User: The target is the Brix domain-containing ribosomal biogenesis protein from Methanospirillum.

Target sequence: MTLVTTSRRSTTESRGVAKDLAFALGARYVARGKRGIREFLDTESSFFIISYDEKGLMLRWYYNGSPELERKITTYECRTREGVLTRGIITSDKGLYERLNPLFPVFIQDDEIPVLIIDGPQRRQSFLKLGKTD

Starting minibinder sequence: MYPIEGMELVDRFEVDDYNVTVYESRSGNYFAFARRKDDTSPEDDYHIRYFGKDRERVRRQLRRLLGN

Predicted complex (target, then binder):
């Protein structure tokens, strides 16, 4: 079971992204509370953190105790979905696809900019533009 | 795995060692799934899942993604 949580200083945006990501991946959203990252590293084989830090709004995935994916979220837009619920996430970011596709329902698409599209409940659709990371 | 209920199979083609099936959703979007022709294992780790809005573009892009 994969968890999705936030940084300790969460925002409406970071919580919204985390909840929608958990919904789309079949993972469990958990509130961060006062827990340090060590507690998650010691108990969870797979988890995401949606955080604000000095780099901005970040998406991070940890697998088997190590950081395996990091992306900056440069734009977050919540839309009303016009079509049928897509189970999983859609991305044009090839590196993100390659890292997550073996474990999660991820679809690659062609786009000029790196995006991540997440269908949430209640006809909600989150559209994220992703930044460059190392 | 990925549920295709409510989608219509609209295309099949091959790229090198892969067989591709393409489904159309009721909203007119396309979901394509690629797997190896010789895959006898349920644990094919790089089963490709592709999303697109244009049928010919999906075909063209999968040829680029899967081809040598």
């Amino acid at each position: 079971m994969t968890l999705v949580t936030t940084s300790r200083r969460s925002t409406t945006e970071s919580r919204g992204v985390a909840k929608d990501l958990a919904f789309a991946l079949g993972a469990r959203y958990v509130a961060r509370g006062k827990r340090g990252i060590r507690e998650f590293l010691d108990t969870e084989s797979s988890f995401f953190i949606i955080s604000y830090d000095e780099k901005g709004l970040m998406l991070r995935w940890y697998y088997n105790g190590s950081p395996e994916l990091e992306r900056k979220i440069t734009t977050y837009e919540c839309r009303t979905r016009e079509g049928v619920l897509t189970r999983g996430i859609i991305t044009s970011d090839k590196g993100l696809y390659e890292r997550l596709n073996p474990l999660f329902p991820v679809f690659i698409q062609d786009d000029e900019i790196p995006v991540l599209i997440i269908d949430g409940p209640q006809r909600r659709q989150s559209f994220l533009k992703l930044g460059k990371t190392d | 795995m990925y549920p295709i209920e409510g989608m219509e199979l609209v295309d099949r083609f091959e790229v090198d060692d892969y067989n591709v099936t393409v489904y159309e959703s009721r909203s007119g979007n396309y979901f394509a799934f690629a797997r190896r022709k010789d895959d006898t294992s349920p644990e094919d780790d790089y089963h490709i899942r592709y999303f697109g809005k244009d049928r010919e573009r999906v075909r063209r892009q999968l040829r680029r993604l899967l081809g040598n």

Advisor: All structures and outcomes here come from computational predictions assessed at the binding interface, not from measurements.

User: Does binding survive the binder replacements Pro3Leu, Glu43Ser and Arg49Lys intact?

Advisor: Yes, and it is predicted to improve, so this candidate becomes the template, the best design so far and the basis for further replacements. On the binder's fourth strand, Lys49 keeps arginine's hydrogen bonds to target Tyr97, Asn101 and Ile108. It loses those to the backbone of target Phe104 and Val106, and instead lies against Pro105 and Val106. In the binder's loops, Leu3 only grazes target Arg87, where proline packed, and position 43 makes no lasting contact. No single replacement can be credited from this comparison.

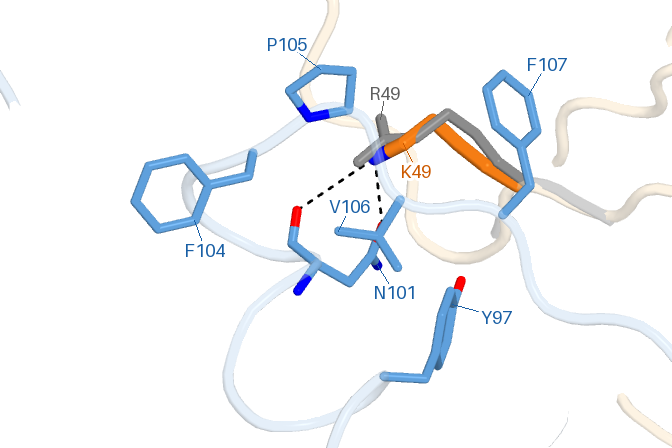
Arg49Lys near target Tyr97, Asn101 and Phe104 to Phe107, with the old side chain gray, the new one orange and target residues blue. Throughout, dashed lines are the polar contacts of just the one model drawn; the text follows the consensus of the predictions, so the two can differ.

User: Could Tyr2Arg with Ile48Leu boost binding to the target?

Advisor: Yes, the pair likely boosts binding, and both enter the template. On the binder's fourth strand, Ile48 only brushes target Tyr97 and Ile108, whereas leucine settles against Tyr97. Binder loop position 2 loses its contact with target Arg87. Leucine branches farther from the backbone and may fit the aromatic ring better, though its effect is not isolated.

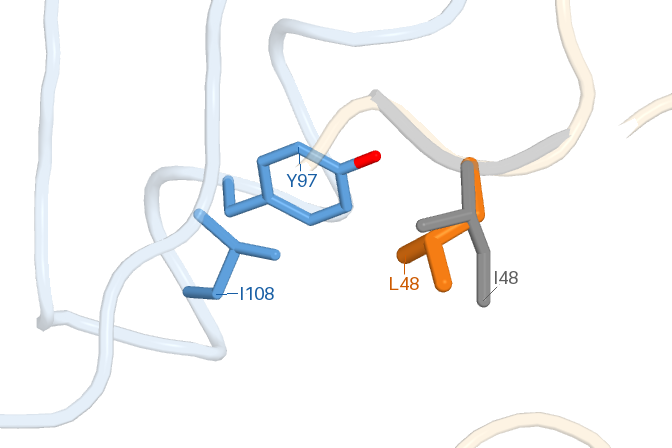
Ile48Leu beside target Tyr97 and Ile108.

User: Judge the Lys49Arg candidate: does binding drop?

Advisor: Yes, predicted binding drops, so the template keeps lysine. Arginine regains a hydrogen bond to the backbone of target Phe104 but gives up lysine's packing against target Pro105, which binder Leu3 now contacts along with target Arg87. Lysine's slimmer tip may suit this site better than a broad guanidinium group, despite the added hydrogen bond.

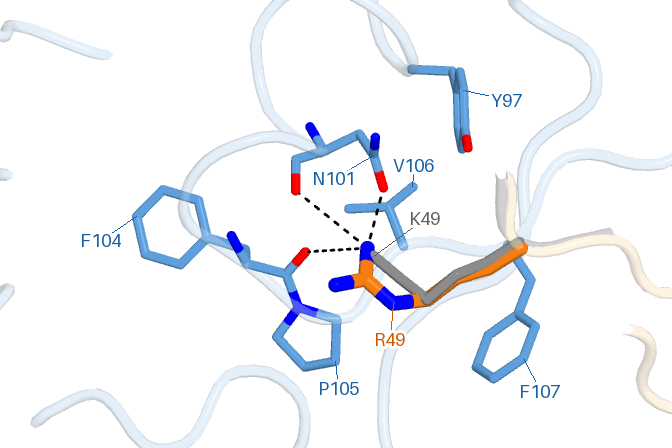
Lys49Arg among target Tyr97, Asn101, Phe104 and Pro105.

User: Does a candidate with Leu3Glu, Lys49Tyr and Arg57Tyr gain or lose affinity compared with the template?

Advisor: It loses a great deal of predicted affinity and is set aside. In the template, binder Lys49 sits at the heart of the interface, while binder Leu3 and Arg57 only skim the target. The candidate cannot be placed reliably, so its contacts are unknown and the blame cannot be divided.

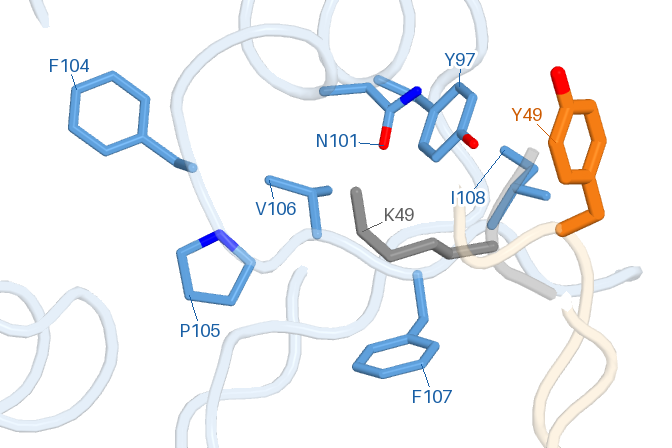
Lys49Tyr laid onto the template's pose, near target Tyr97, Asn101 and Phe104 to Ile108.

User: Should I expect Phe31Met, Leu48Met and Gln61Arg to leave binding intact, or change it?

Advisor: Expect a large change for the worse, so the template stands. On the binder's third strand, Met31 still meets target Thr86 and Phe107, but without an aromatic ring. Binder Met48 largely loses leucine's contact with target Tyr97. Arg61, on the binder's helix, gains a salt bridge to target Asp110 but approaches the like charge of target Lys94. Poorer packing or repulsion could each contribute.

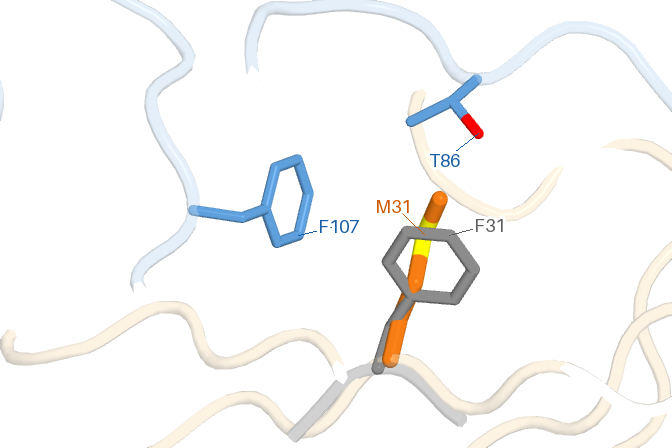
Phe31Met beside target Thr86 and Phe107.

User: Is the version with Lys49Phe and Phe51Ile a better binder than the template?

Advisor: No, it is predicted to be far poorer and is dropped. In the template, binder Phe51 rests against target Ile90 and Gln109, and both replaced residues form backbone hydrogen bonds with target Ile108. No trustworthy bound arrangement emerges for the candidate. Phenylalanine cannot supply lysine's side-chain hydrogen bonds, and isoleucine removes a broad ring, so either might be responsible.

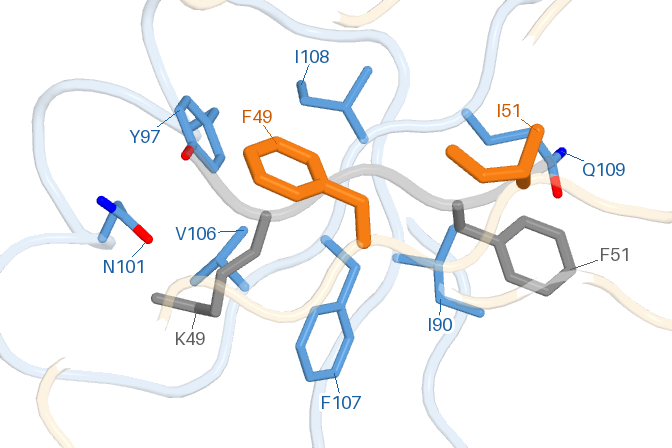
Lys49Phe and Phe51Ile with target Ile90, Tyr97, Asn101 and Val106 to Gln109.

User: Does binding survive Ser27Asp intact?

Advisor: Yes, and it improves in the prediction, so Asp27 joins the template. Serine in this binder loop already hydrogen-bonds to the backbone of target Val84. Aspartate also bonds there and adds packing against target Gly83 and Val84, while binder Leu3 gains contact with target Arg87. The benefit plausibly comes from a closer fit that preserves a polar anchor.

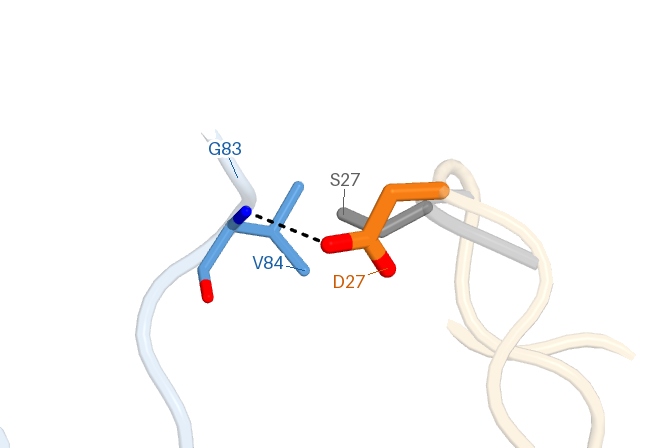
Ser27Asp beside target Gly83 and Val84.

User: Could Ser25Asn and Pro42Glu strengthen binding?

Advisor: Yes, they likely strengthen it, and both are carried forward. On the binder's second strand, Asn25 just reaches target Val84, where serine has no stable contact. Binder loop position 42 has no lasting target contact before or after. These contacts do little to explain the gain.

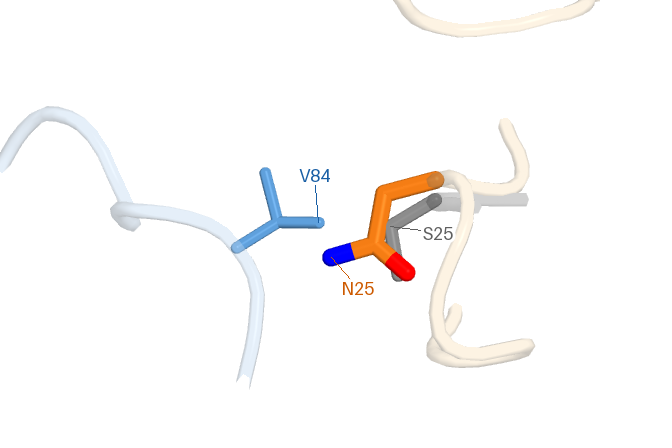
Ser25Asn near target Val84.

User: Judge Arg26Ala with Phe51Tyr: does binding drop?

Advisor: No, modelled binding holds steady, and the template stays. Binder Ala26 loses most of arginine's contact with target Val84, but binder Asn25 packs there instead, perhaps compensating. Binder Tyr51 preserves the packing against target Ile90 and Gln109 and the backbone pairing with Ile108, so its extra hydroxyl appears tolerated.

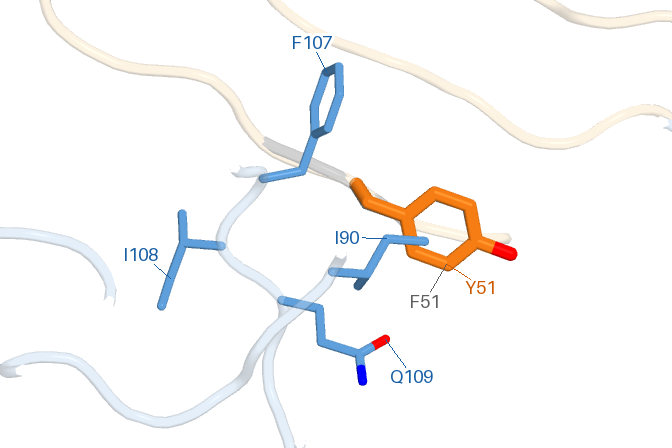
Phe51Tyr with target Ile90 and Phe107 to Gln109.

User: Does Arg63His gain or lose affinity relative to the template?

Advisor: Neither; computed affinity is conserved, and the replacement is not adopted. Neither side chain at this position on the binder's helix steadily touches the target, which probably explains the indifference.

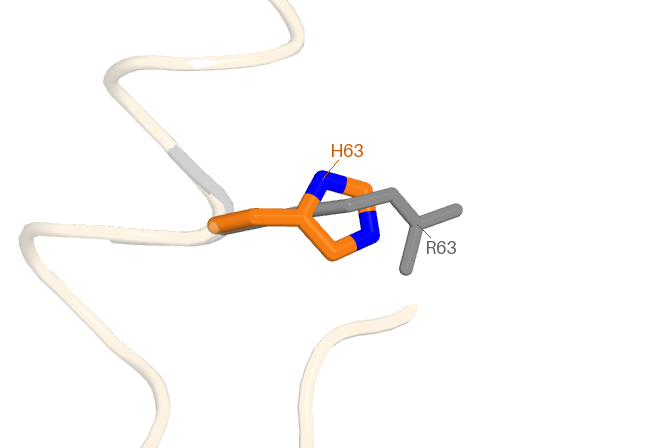
Arg63His, with no target residue close enough to draw.

User: Should I expect Asp44Glu, Phe51Tyr and Gln61Met to change binding?

Advisor: Expect them to leave it intact, with no update to the template. Binder Tyr51 again keeps phenylalanine's contacts, and loop position 44 stays unengaged. Binder Met61 cannot make glutamine's hydrogen bond to target Asp110. Binder Tyr50 also loses its bond to that aspartate, while gaining contact with target Gln109. Those hydrogen bonds seem dispensable here.

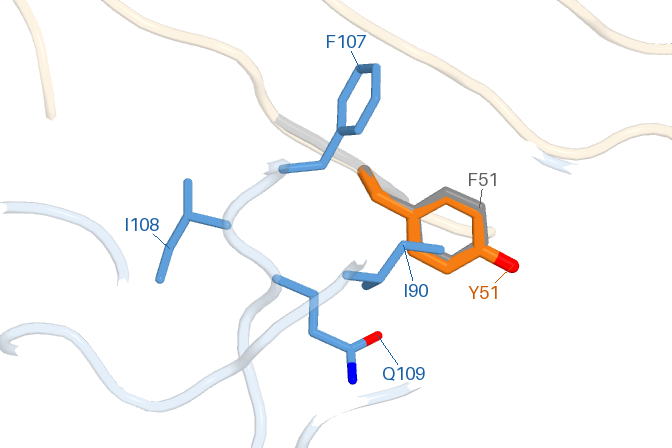
Phe51Tyr beside target Ile90, Phe107, Ile108 and Gln109.

User: Is the candidate with Arg26Gln and Asp27Gly a better binder than the template?

Advisor: No, it is a poorer binder in the prediction and is not kept. Both new loop residues only graze target Val84. Aspartate's hydrogen bond to that residue and its packing against target Gly83 disappear, and binder Leu3 loses its packing with target Arg87. Losing Asp27 is the likelier cause, perhaps compounded by glycine's flexibility, but the replacements are not separated.

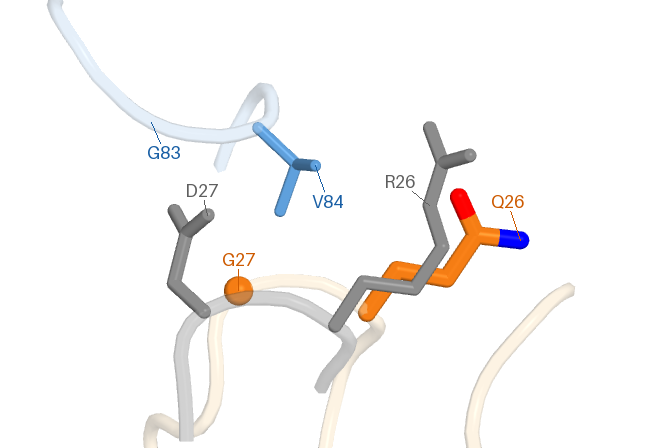
Asp27Gly and Arg26Gln near target Gly83 and Val84.

User: Does binding survive Tyr30Phe and Leu65Lys intact?

Advisor: Yes, it is predicted to stay about the same, so the template is unchanged. Binder position 30, on the third strand, makes no steady target contact with either ring. Lys65 on the binder's helix forms a new salt bridge with target Asp110, yet no net benefit follows, possibly because pairing charges costs them favorable interactions with water.

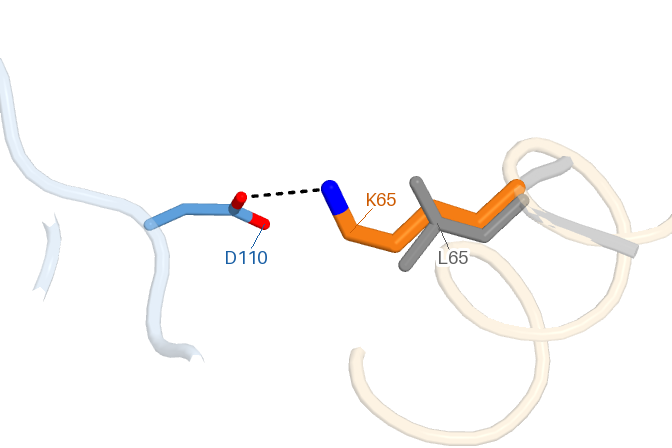
Leu65Lys with target Asp110.

User: Could Arg57Lys and Gln61Val boost binding?

Advisor: No, binding likely stays level, and neither is carried forward. On the binder's helix, Lys57 loses arginine's salt bridge to target Asp110, and Val61 loses glutamine's hydrogen bond to it. Binder Tyr50 loses its bond there too, and binder Arg64 nears the positive target Lys94. That all this is tolerated suggests this polar patch contributes little.

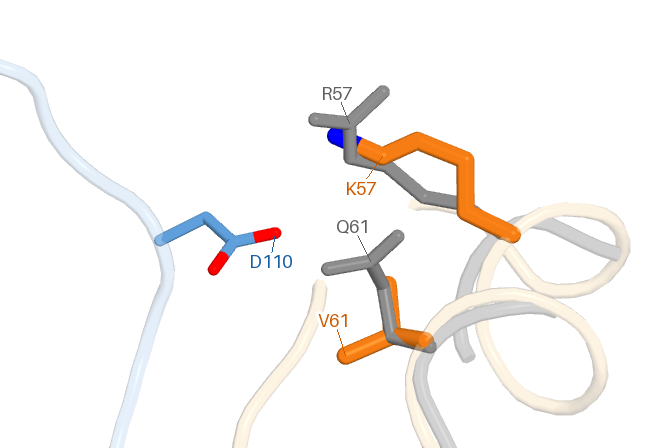
Gln61Val and Arg57Lys near target Asp110.

User: Judge the candidate with Arg26Trp and Phe31Tyr: does binding drop?

Advisor: Yes, predicted binding drops sharply, and the template is retained. Binder Trp26 contacts target Val84, as arginine does. Binder Tyr31 keeps the packing against target Thr86 and Phe107 and adds a hydrogen bond to Thr86, so the contacts do not explain the loss. A poorly accommodated hydroxyl or tryptophan's bulk might be the cause.

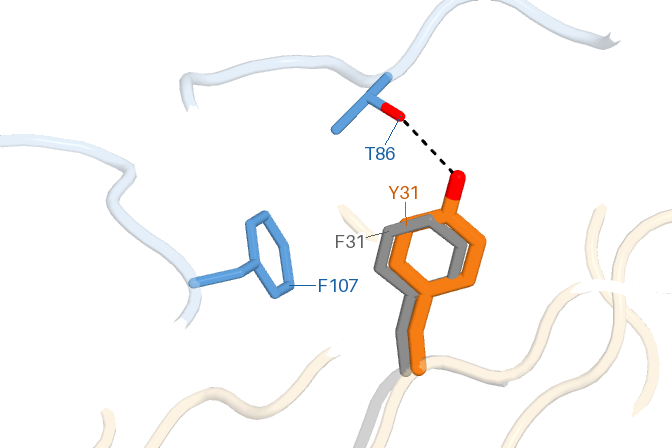
Phe31Tyr beside target Thr86 and Phe107.

User: Does combining Leu3Ile and Lys49Arg gain or lose affinity compared with the template?

Advisor: It loses predicted affinity, so neither is kept. Binder Ile3 lies against target Phe107 instead of leucine's partners, Arg87 and Pro105, and binder Glu5 loses its salt bridge to target Arg87. Binder Arg49 again trades packing against target Pro105 for a bond to the backbone of Phe104. Arginine alone is unfavorable in the earlier candidate, so isoleucine's share is unclear.

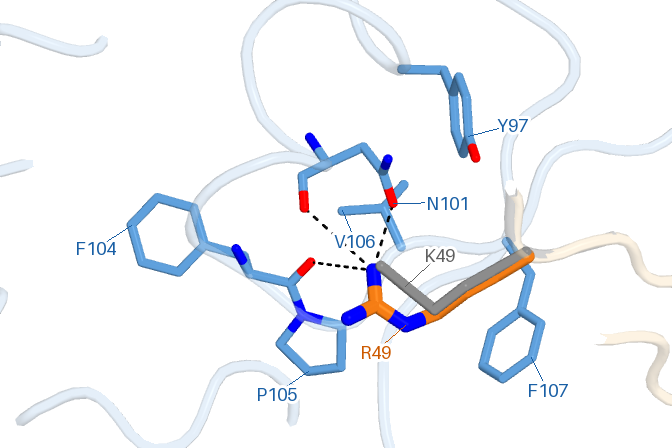
Lys49Arg near target Tyr97, Asn101 and Phe104 to Phe107.

User: Should I expect Lys49Tyr alone to leave binding intact, or change it?

Advisor: Expect it to become much worse, so lysine stays. Binder Lys49 hydrogen-bonds to target Asn101 and runs along Pro105, Val106 and Phe107, whereas the tyrosine candidate has no dependable placement on the target. This replacement is enough by itself to cause a large predicted loss, probably because a rigid ring cannot mimic a flexible chain ending in an amine.

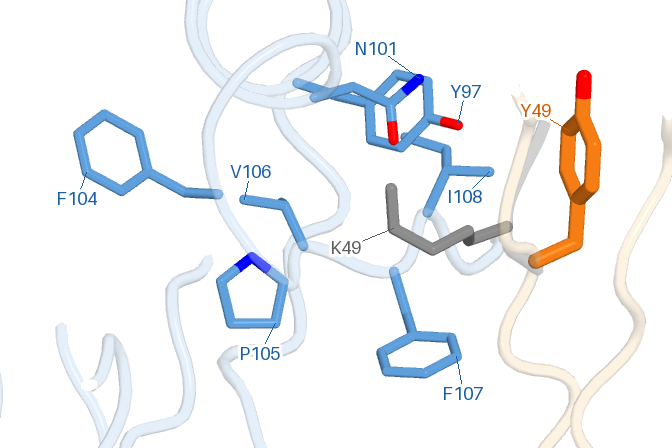
Lys49Tyr laid onto the template's pose, with target Tyr97, Asn101 and Phe104 to Ile108.

User: Is the version with Arg26Ala and Arg57Asn a better binder than the template?

Advisor: No, they are predicted to be on par, and the template remains. Binder Ala26 and Asp27 lose packing against target Val84 while binder Asn25 gains it. Binder Asn57 gives up the salt bridge to target Asp110. Once more, neither arginine appears essential.

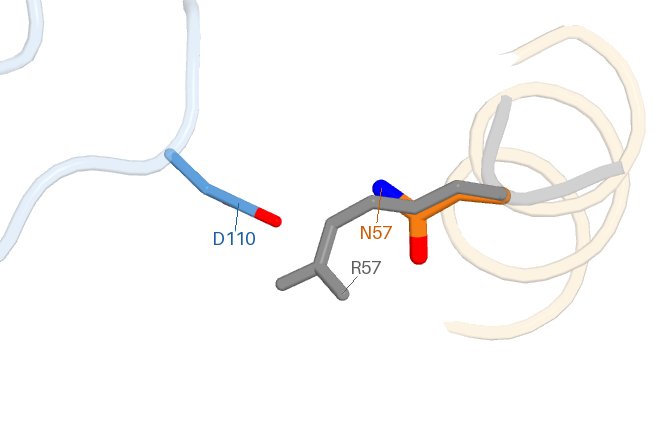
Arg57Asn near target Asp110.

User: Does binding survive Arg2Trp and Asp27Ile intact?

Advisor: No, modelled binding weakens greatly, and the candidate is discarded. Binder Trp2 rests against target Arg87, which arginine only brushes. Binder Ile27 still contacts target Gly83 but loses both the packing and the hydrogen bond with Val84. A nonpolar side chain likely suits that backbone poorly, although tryptophan may share the blame.

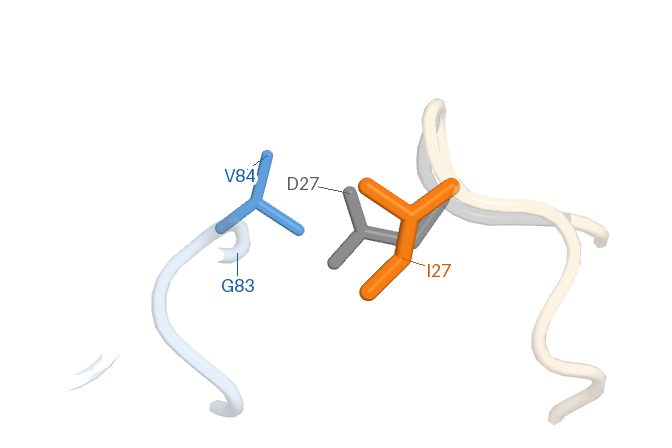
Asp27Ile beside target Gly83 and Val84.

User: Which design is best overall, and what does this target want from a binder?

Advisor: The best is the current template, carrying Tyr2Arg, Pro3Leu, Ser25Asn, Ser27Asp, Pro42Glu, Glu43Ser, Ile48Leu and Arg49Lys. It is predicted to bind far better than the starting design, with a confidently modelled interface.

Its sequence: MRLIEGMELVDRFEVDDYNVTVYENRDGNYFAFARRKDDTSESDDYHLKYFGKDRERVRRQLRRLLGN

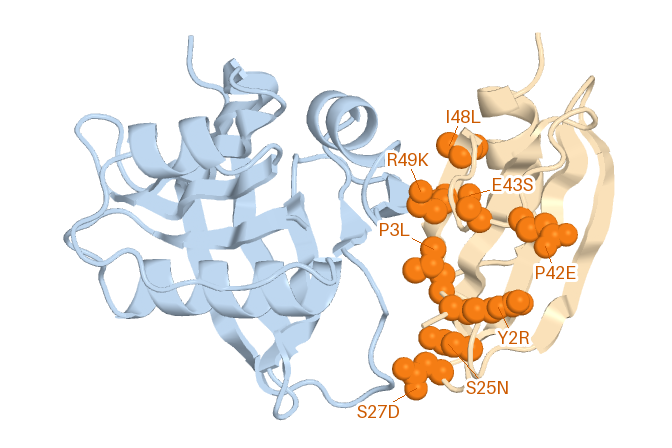
The whole final complex, with the target pale blue, the binder pale orange and side chains that differ from the start as orange spheres.

The predictions favor a binder strand that pairs with the backbone of target Ile108 through positions 49 and 51. Lysine is the preferred residue among those tried at 49, bonding to target Asn101 and lying along Pro105 to Phe107. Around it, the favored binder has Leu48 against target Tyr97 and an aromatic ring at 51, phenylalanine or tyrosine, against target Ile90 and Gln109. Binder Phe31 and Phe33 cover target Phe107, binder Asp27 holds the target's Gly83 and Val84 loop, and binder Met1, Leu3 and Glu5 meet target Arg87. Of these choices, only Lys49 and Asp27 are supported by single replacements.

The predictions argue against arginine or an aromatic ring at binder position 49. Less certainly, since other replacements accompany them, they disfavor glycine or isoleucine at 27 and methionine or tyrosine at 31. Extra salt bridges to target Asp110 bring no evident reward, so the predictions favor preserving the fit of the strands and loop over adding polar contacts from the helix.